Q: A phenylalanine on one of the target's helices sits ringed by nanobody side chains. The target is the core-binding domain of a XerD-like tyrosine recombinase from Streptococcus mutans serotype c.

Its sequence: MITFISKFLASKSLTLNSQKSYLYDLQQFAEIIGEEVTPNKLKLYEQSLADLKVSAKKRKISAVNQFLFFLY

The starting nanobody: AVQLQASGGGFVQPGGSLRLSCAASGFSIDDYIMGWFRQAPGKEREFVSAIDSDGGNRYYADSVKGRFTISRDNSKNTVYLQMNSLRAEDTATYYCAAARIGLVKPENVDYWGQGTQVTVSS

How do they meet?

A: All structures and binding outcomes here are computed, not measured. Numbering runs sequentially along each chain, with no antibody scheme. That phenylalanine is target F69, surrounded by binder I33, F47, A50, Y59 and V104. The binder's CDR3 loop reaches target residues including L42, Y45, N65 and Y72, while D31 in CDR1 forms a salt bridge with target K58.

Q: Does binding survive Y to A at position 59, in CDR2?

A: Yes, and it is predicted to improve, so this mutant becomes the best design so far. The tyrosine lies against target Q66 and F69. With alanine the binder shifts, and position 59 meets target F69 and Y72. The smaller side chain may let the binder settle differently around F69.

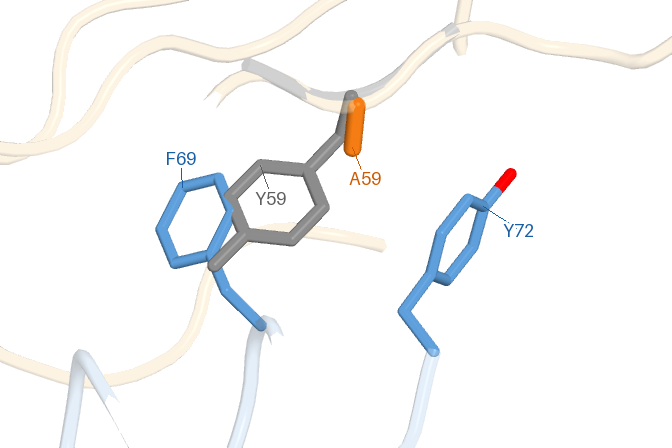
Y to A at position 59 near target F69 and Y72, with the old binder laid onto the new pose, the old side chain gray, the new orange and target residues blue. The close-ups each come from a single predicted structure, whose polar contacts are dashed; the text goes by what most predictions agree on, which may be fewer bonds.

Q: I need to at least match the best design so far. Does N to F at position 108, in CDR3, clear that bar?

A: No, its predicted binding falls short. Asparagine grazes target P39 and L42, whereas phenylalanine covers both, plus V37 and T38. But the pose moves, and binder I33 and D52 leave target F69, which may outweigh the gain.

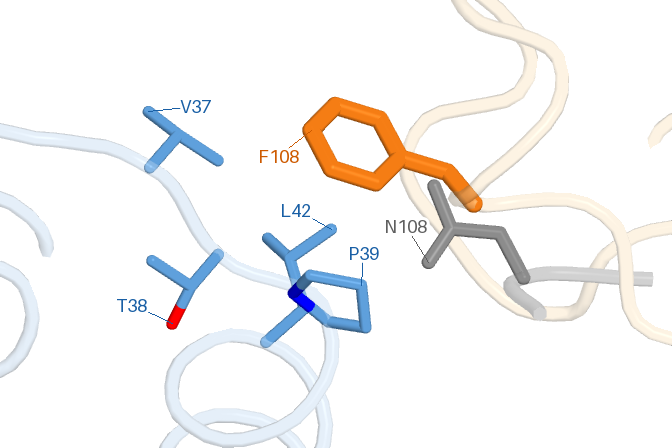
N to F at position 108, with target V37, T38, P39 and L42.

Q: What's the verdict on combining Y to A at position 32, I to E at 33, A to Y at 59 and N to W at 108?

A: Unfavorable: weaker predicted binding. In a shifted pose, W108 reaches target V37, P39, L42 and Y72, and Y59 regains target Q66. In CDR1, position 32 still makes no steady contact, while E33 hydrogen-bonds to target N65 but loses isoleucine's contact with F69. A carboxylate may suit that ring poorly, though its effect isn't isolated.

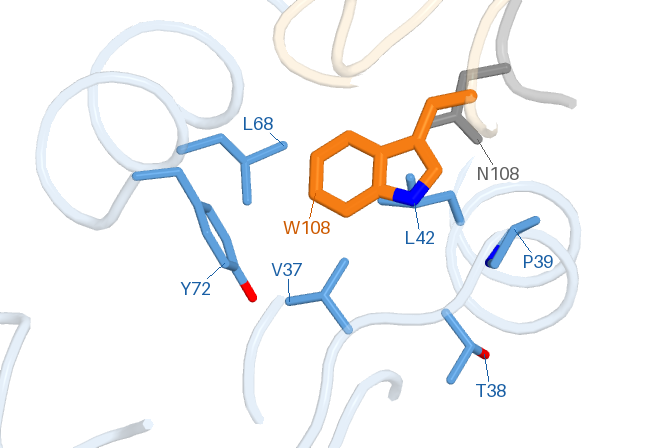
N to W at position 108, with target V37, P39, L42 and Y72.

Q: Is a mutant with I to M at position 33, A to Y at 59, R to G at 100 and G to S at 102 an improvement?

A: Yes, a slight predicted improvement, and all four substitutions carry forward. The binder repositions, with M33 keeping isoleucine's partners, target N65 and F69. Y59 lies across target N65, Q66 and F69 and hydrogen-bonds to the Q66 backbone. In CDR3, G100 gives up arginine's backbone bond to target N65 and only brushes E46 and I61, while S102 bonds to N65 where glycine used its backbone. No single substitution can take the credit.

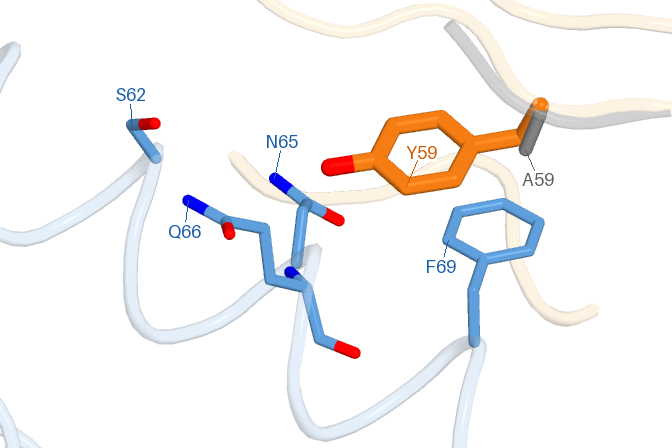
A to Y at position 59 near target N65, Q66 and F69, with the old binder laid onto the new pose.

Q: On this background, gain, loss or no change from N to F at position 108?

A: A predicted gain, making this the best design so far. Asparagine rests against only target L42, while the ring spreads over the largely nonpolar patch of V37, T38, P39 and L42. Binder D110 also gains a salt bridge to target K43, though near the like-charged E46. This time the pose holds, which may explain why the same substitution now helps.

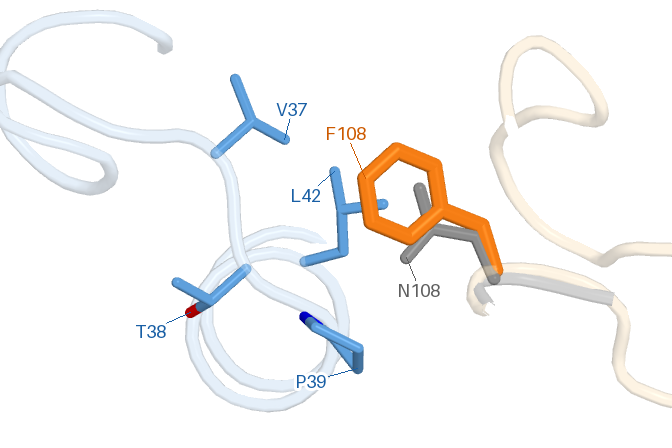
N to F at position 108, with target V37, T38, P39 and L42.

Q: Is binding preserved, improved or reduced following S to V at position 102?

A: Greatly reduced, the prediction says. Valine touches target L42 and L68 but loses serine's hydrogen bond to N65, and binder I101 comes away from target Y45. A branched, nonpolar side chain seems ill suited to a spot that pairs with an amide.

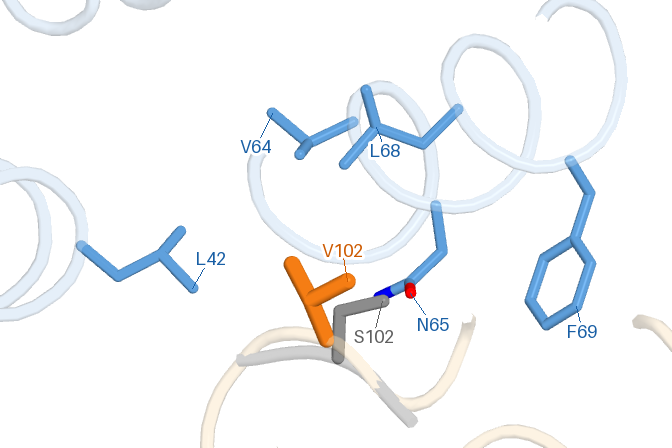
S to V at position 102, with target L42, N65 and L68.

Q: Does binding survive D to L at position 52, I to M at 101, K to I at 105 and F to A at 108 together?

A: No, it is predicted to weaken sharply. L52 meets target N65 where aspartate skimmed S62, M101 keeps isoleucine's contacts, and I105 trades target Y72 for V37 and P39. A108 retains only a faint touch on target L42. Losing the ring is a plausible cause, but the other substitutions may contribute.

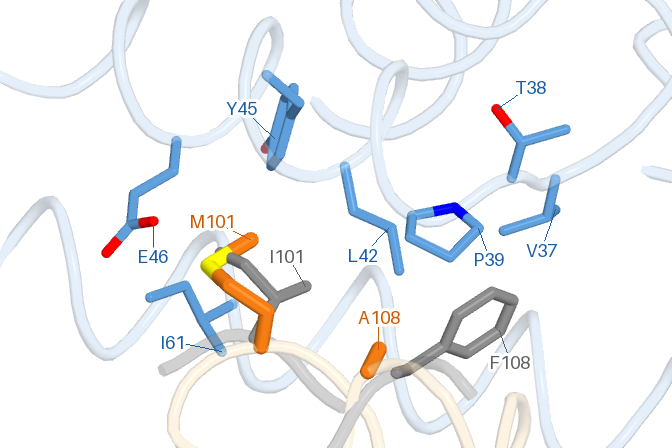
I to M at position 101 and F to A at 108, with target V37, P39, L42, Y45 and I61.

Q: Does Y to L at position 59 at least match the best design so far?

A: No, it falls far short in the prediction. Leucine keeps target F69 but loses N65 and Q66, including the backbone hydrogen bond, and binder D30 and D31 let go of target K58. Since alanine helped in the starting design, tyrosine's value probably depends on the present pose and neighbors.

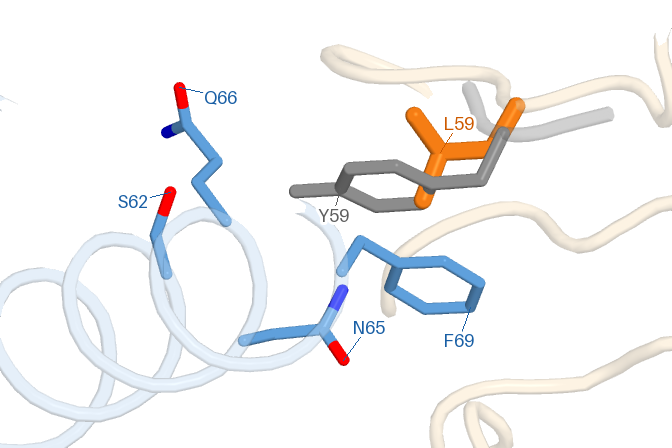
Y to L at position 59, with target N65, Q66 and F69.

Q: What's the verdict on N to L at position 57, in CDR2?

A: Indifferent: no real change in predicted binding, so N57 stays. Leucine remains against target Q66 but drops the hydrogen bond to S62, suggesting that bond is dispensable.

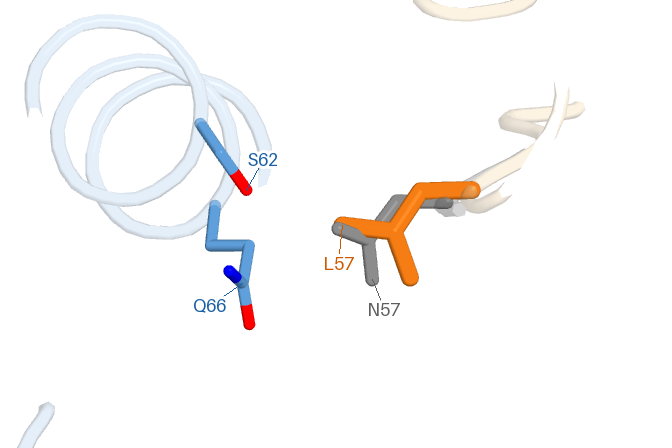
N to L at position 57, with target S62 and Q66.

Q: Is N to I at position 57 an improvement?

A: No, it is predicted to be on par, and isn't kept. Isoleucine likewise keeps target Q66 and loses S62. Other contacts are unchanged, so there appears to be room for its branching.

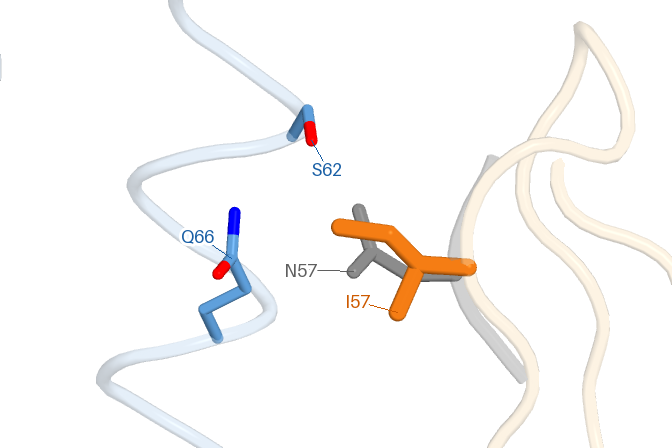
N to I at position 57, with target S62 and Q66.

Q: Gain, loss or no change from M to T at position 33?

A: A predicted loss. Methionine lies along target N65 and F69, whereas threonine hydrogen-bonds to N65 and misses the ring. As with glutamate earlier, a polar bond seems a poor trade for nonpolar contact here.

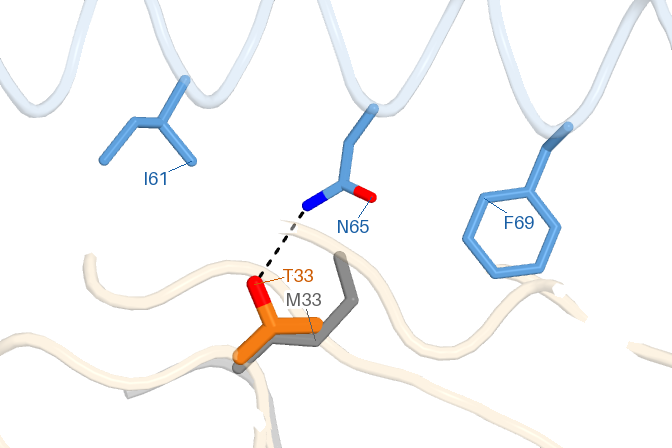
M to T at position 33, with target I61, N65 and F69.

Q: Is binding preserved, improved or reduced following M to R at position 33, N to I at 57, S to G at 102 and K to R at 105?

A: Predicted binding is greatly reduced. R33 keeps target N65 but loses F69, G102 bonds to N65 through its backbone, and R105 stays on target Y72. I57 is neutral alone, so suspicion falls on the others, particularly the charge at 33, without being settled.

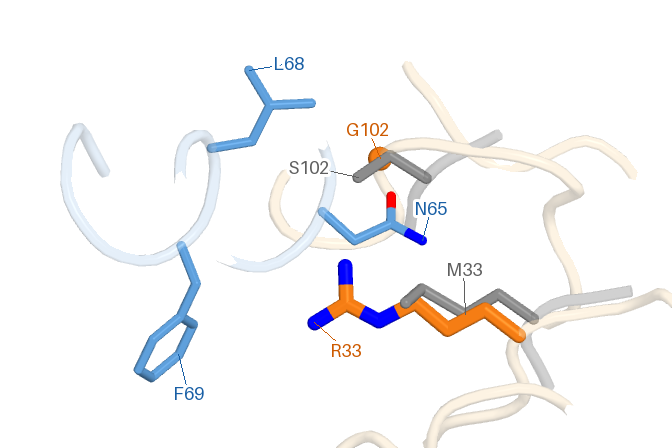
M to R at position 33 and S to G at 102, with target N65, L68 and F69.

Q: Does binding survive M to Y at position 33, I to R at 101, F to L at 108 and D to W at 110?

A: No, it is predicted to weaken severely. The replaced residues held target F69, Y45, the L42 patch and K43, respectively. This mutant cannot be placed reliably on the target, so there are no new contacts to explain the result.

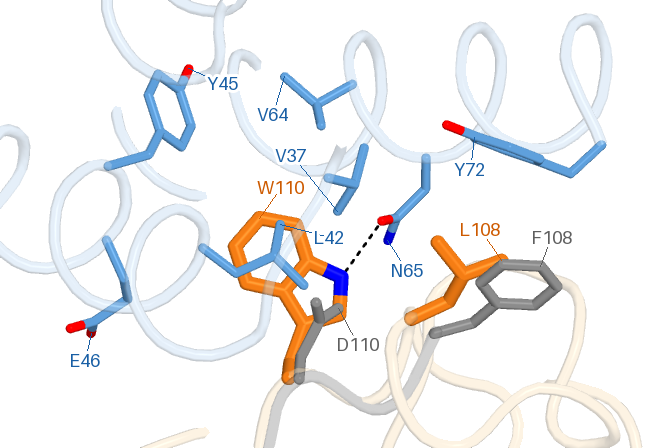
D to W at position 110 and F to L at 108 near target V37, L42, Y45 and E46, with the old binder laid onto the new pose.

Q: Take S to T at position 28, N to I at 57, G to L at 100 and S to G at 102. Does that clear the bar set by the best design so far?

A: No, its computed binding falls short. Position 28, in CDR1, has no steady contact either way, and I57 keeps target Q66. L100 leans on target E46, and both L100 and G102 make backbone bonds to target N65. Binder Y59, however, loses its packing against target N65 and Q66. That may be the cost, but it can't be traced to one substitution.

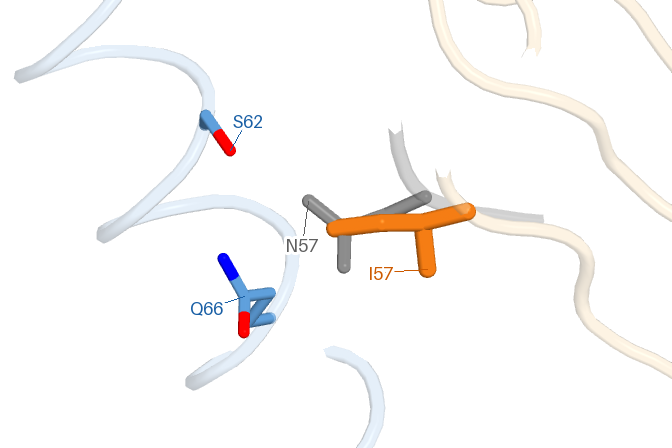
N to I at position 57, with target S62 and Q66.

Q: What's the verdict on N to T at position 57?

A: Indifferent: predicted binding is about the same, and N57 stays. Threonine only skims target S62 and Q66, and binder D110 loses its salt bridge to target K43. Neither change appears to matter much.

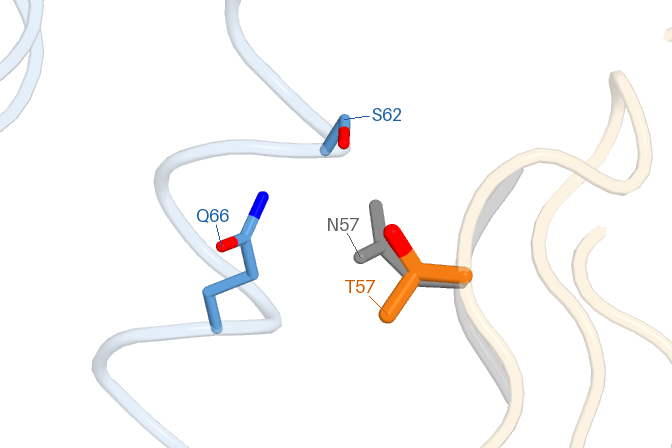
N to T at position 57, with target S62 and Q66.

Q: Is S to E at position 53, in CDR2, an improvement?

A: No, it's a slight step backward in the prediction. Serine grazes target K58, but glutamate brushes I61 instead of pairing with that lysine. Binder D30 and D31 both lose target K58, perhaps because the added negative charge unsettles them.

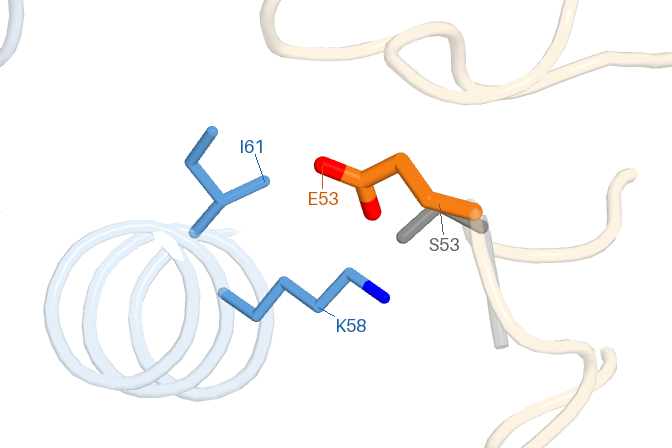
S to E at position 53, with target K58 and I61.

Q: Gain, loss or no change from I to Q at position 101?

A: A large predicted loss. Glutamine keeps target E46 and the backbone bond to N65, but gives up Y45 and I61. Its polar amide is probably a poor partner for those aromatic and aliphatic surfaces.

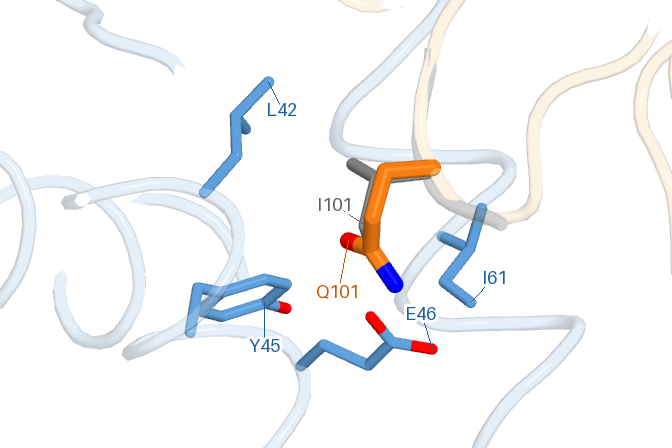
I to Q at position 101, with target Y45, E46 and I61.

Q: Which design comes out best overall?

A: The one with I to M at position 33, R to G at 100, G to S at 102 and N to F at 108, with position 59 back at tyrosine. It is predicted to bind far better than the start, though confidence in its modelled interface is moderate.

Its sequence: AVQLQASGGGFVQPGGSLRLSCAASGFSIDDYMMGWFRQAPGKEREFVSAIDSDGGNRYYADSVKGRFTISRDNSKNTVYLQMNSLRAEDTATYYCAAAGISLVKPEFVDYWGQGTQVTVSS

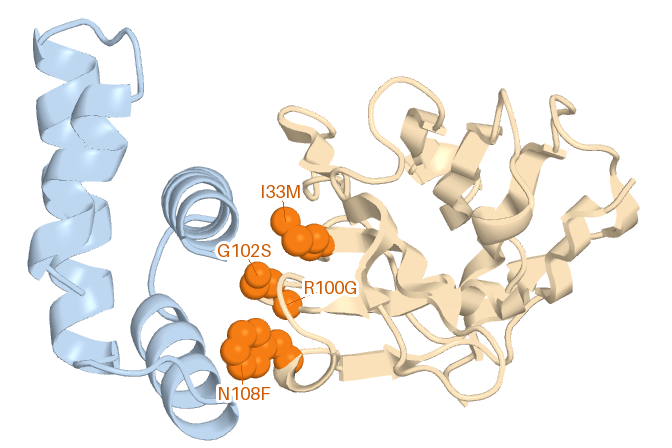
The whole final complex, with the target pale blue, the binder pale orange and side chains that differ from the start as orange spheres.

Q: So what does this target want from a binder?

A: The predictions favor nonpolar coverage around hydrogen bonds to target N65. On the binder, that means a hydrophobic side chain such as M33 reaching target F69, with F47 and V104 alongside, and I101 against target Y45 and I61. In this pose they also favor Y59 across target N65, Q66 and F69, and F108 on the patch around target P39 and L42, though both preferences depend on the background. Binder position 102 does best small and able to bond to target N65, as serine is, while 57 tolerates leucine, isoleucine or threonine.

They disfavor polar or charged residues at binder positions 33 and 101, valine at 102, leucine at 59 and, mildly, glutamate at 53. They also suggest avoiding added contacts that come at the expense of the binder's hold on target F69.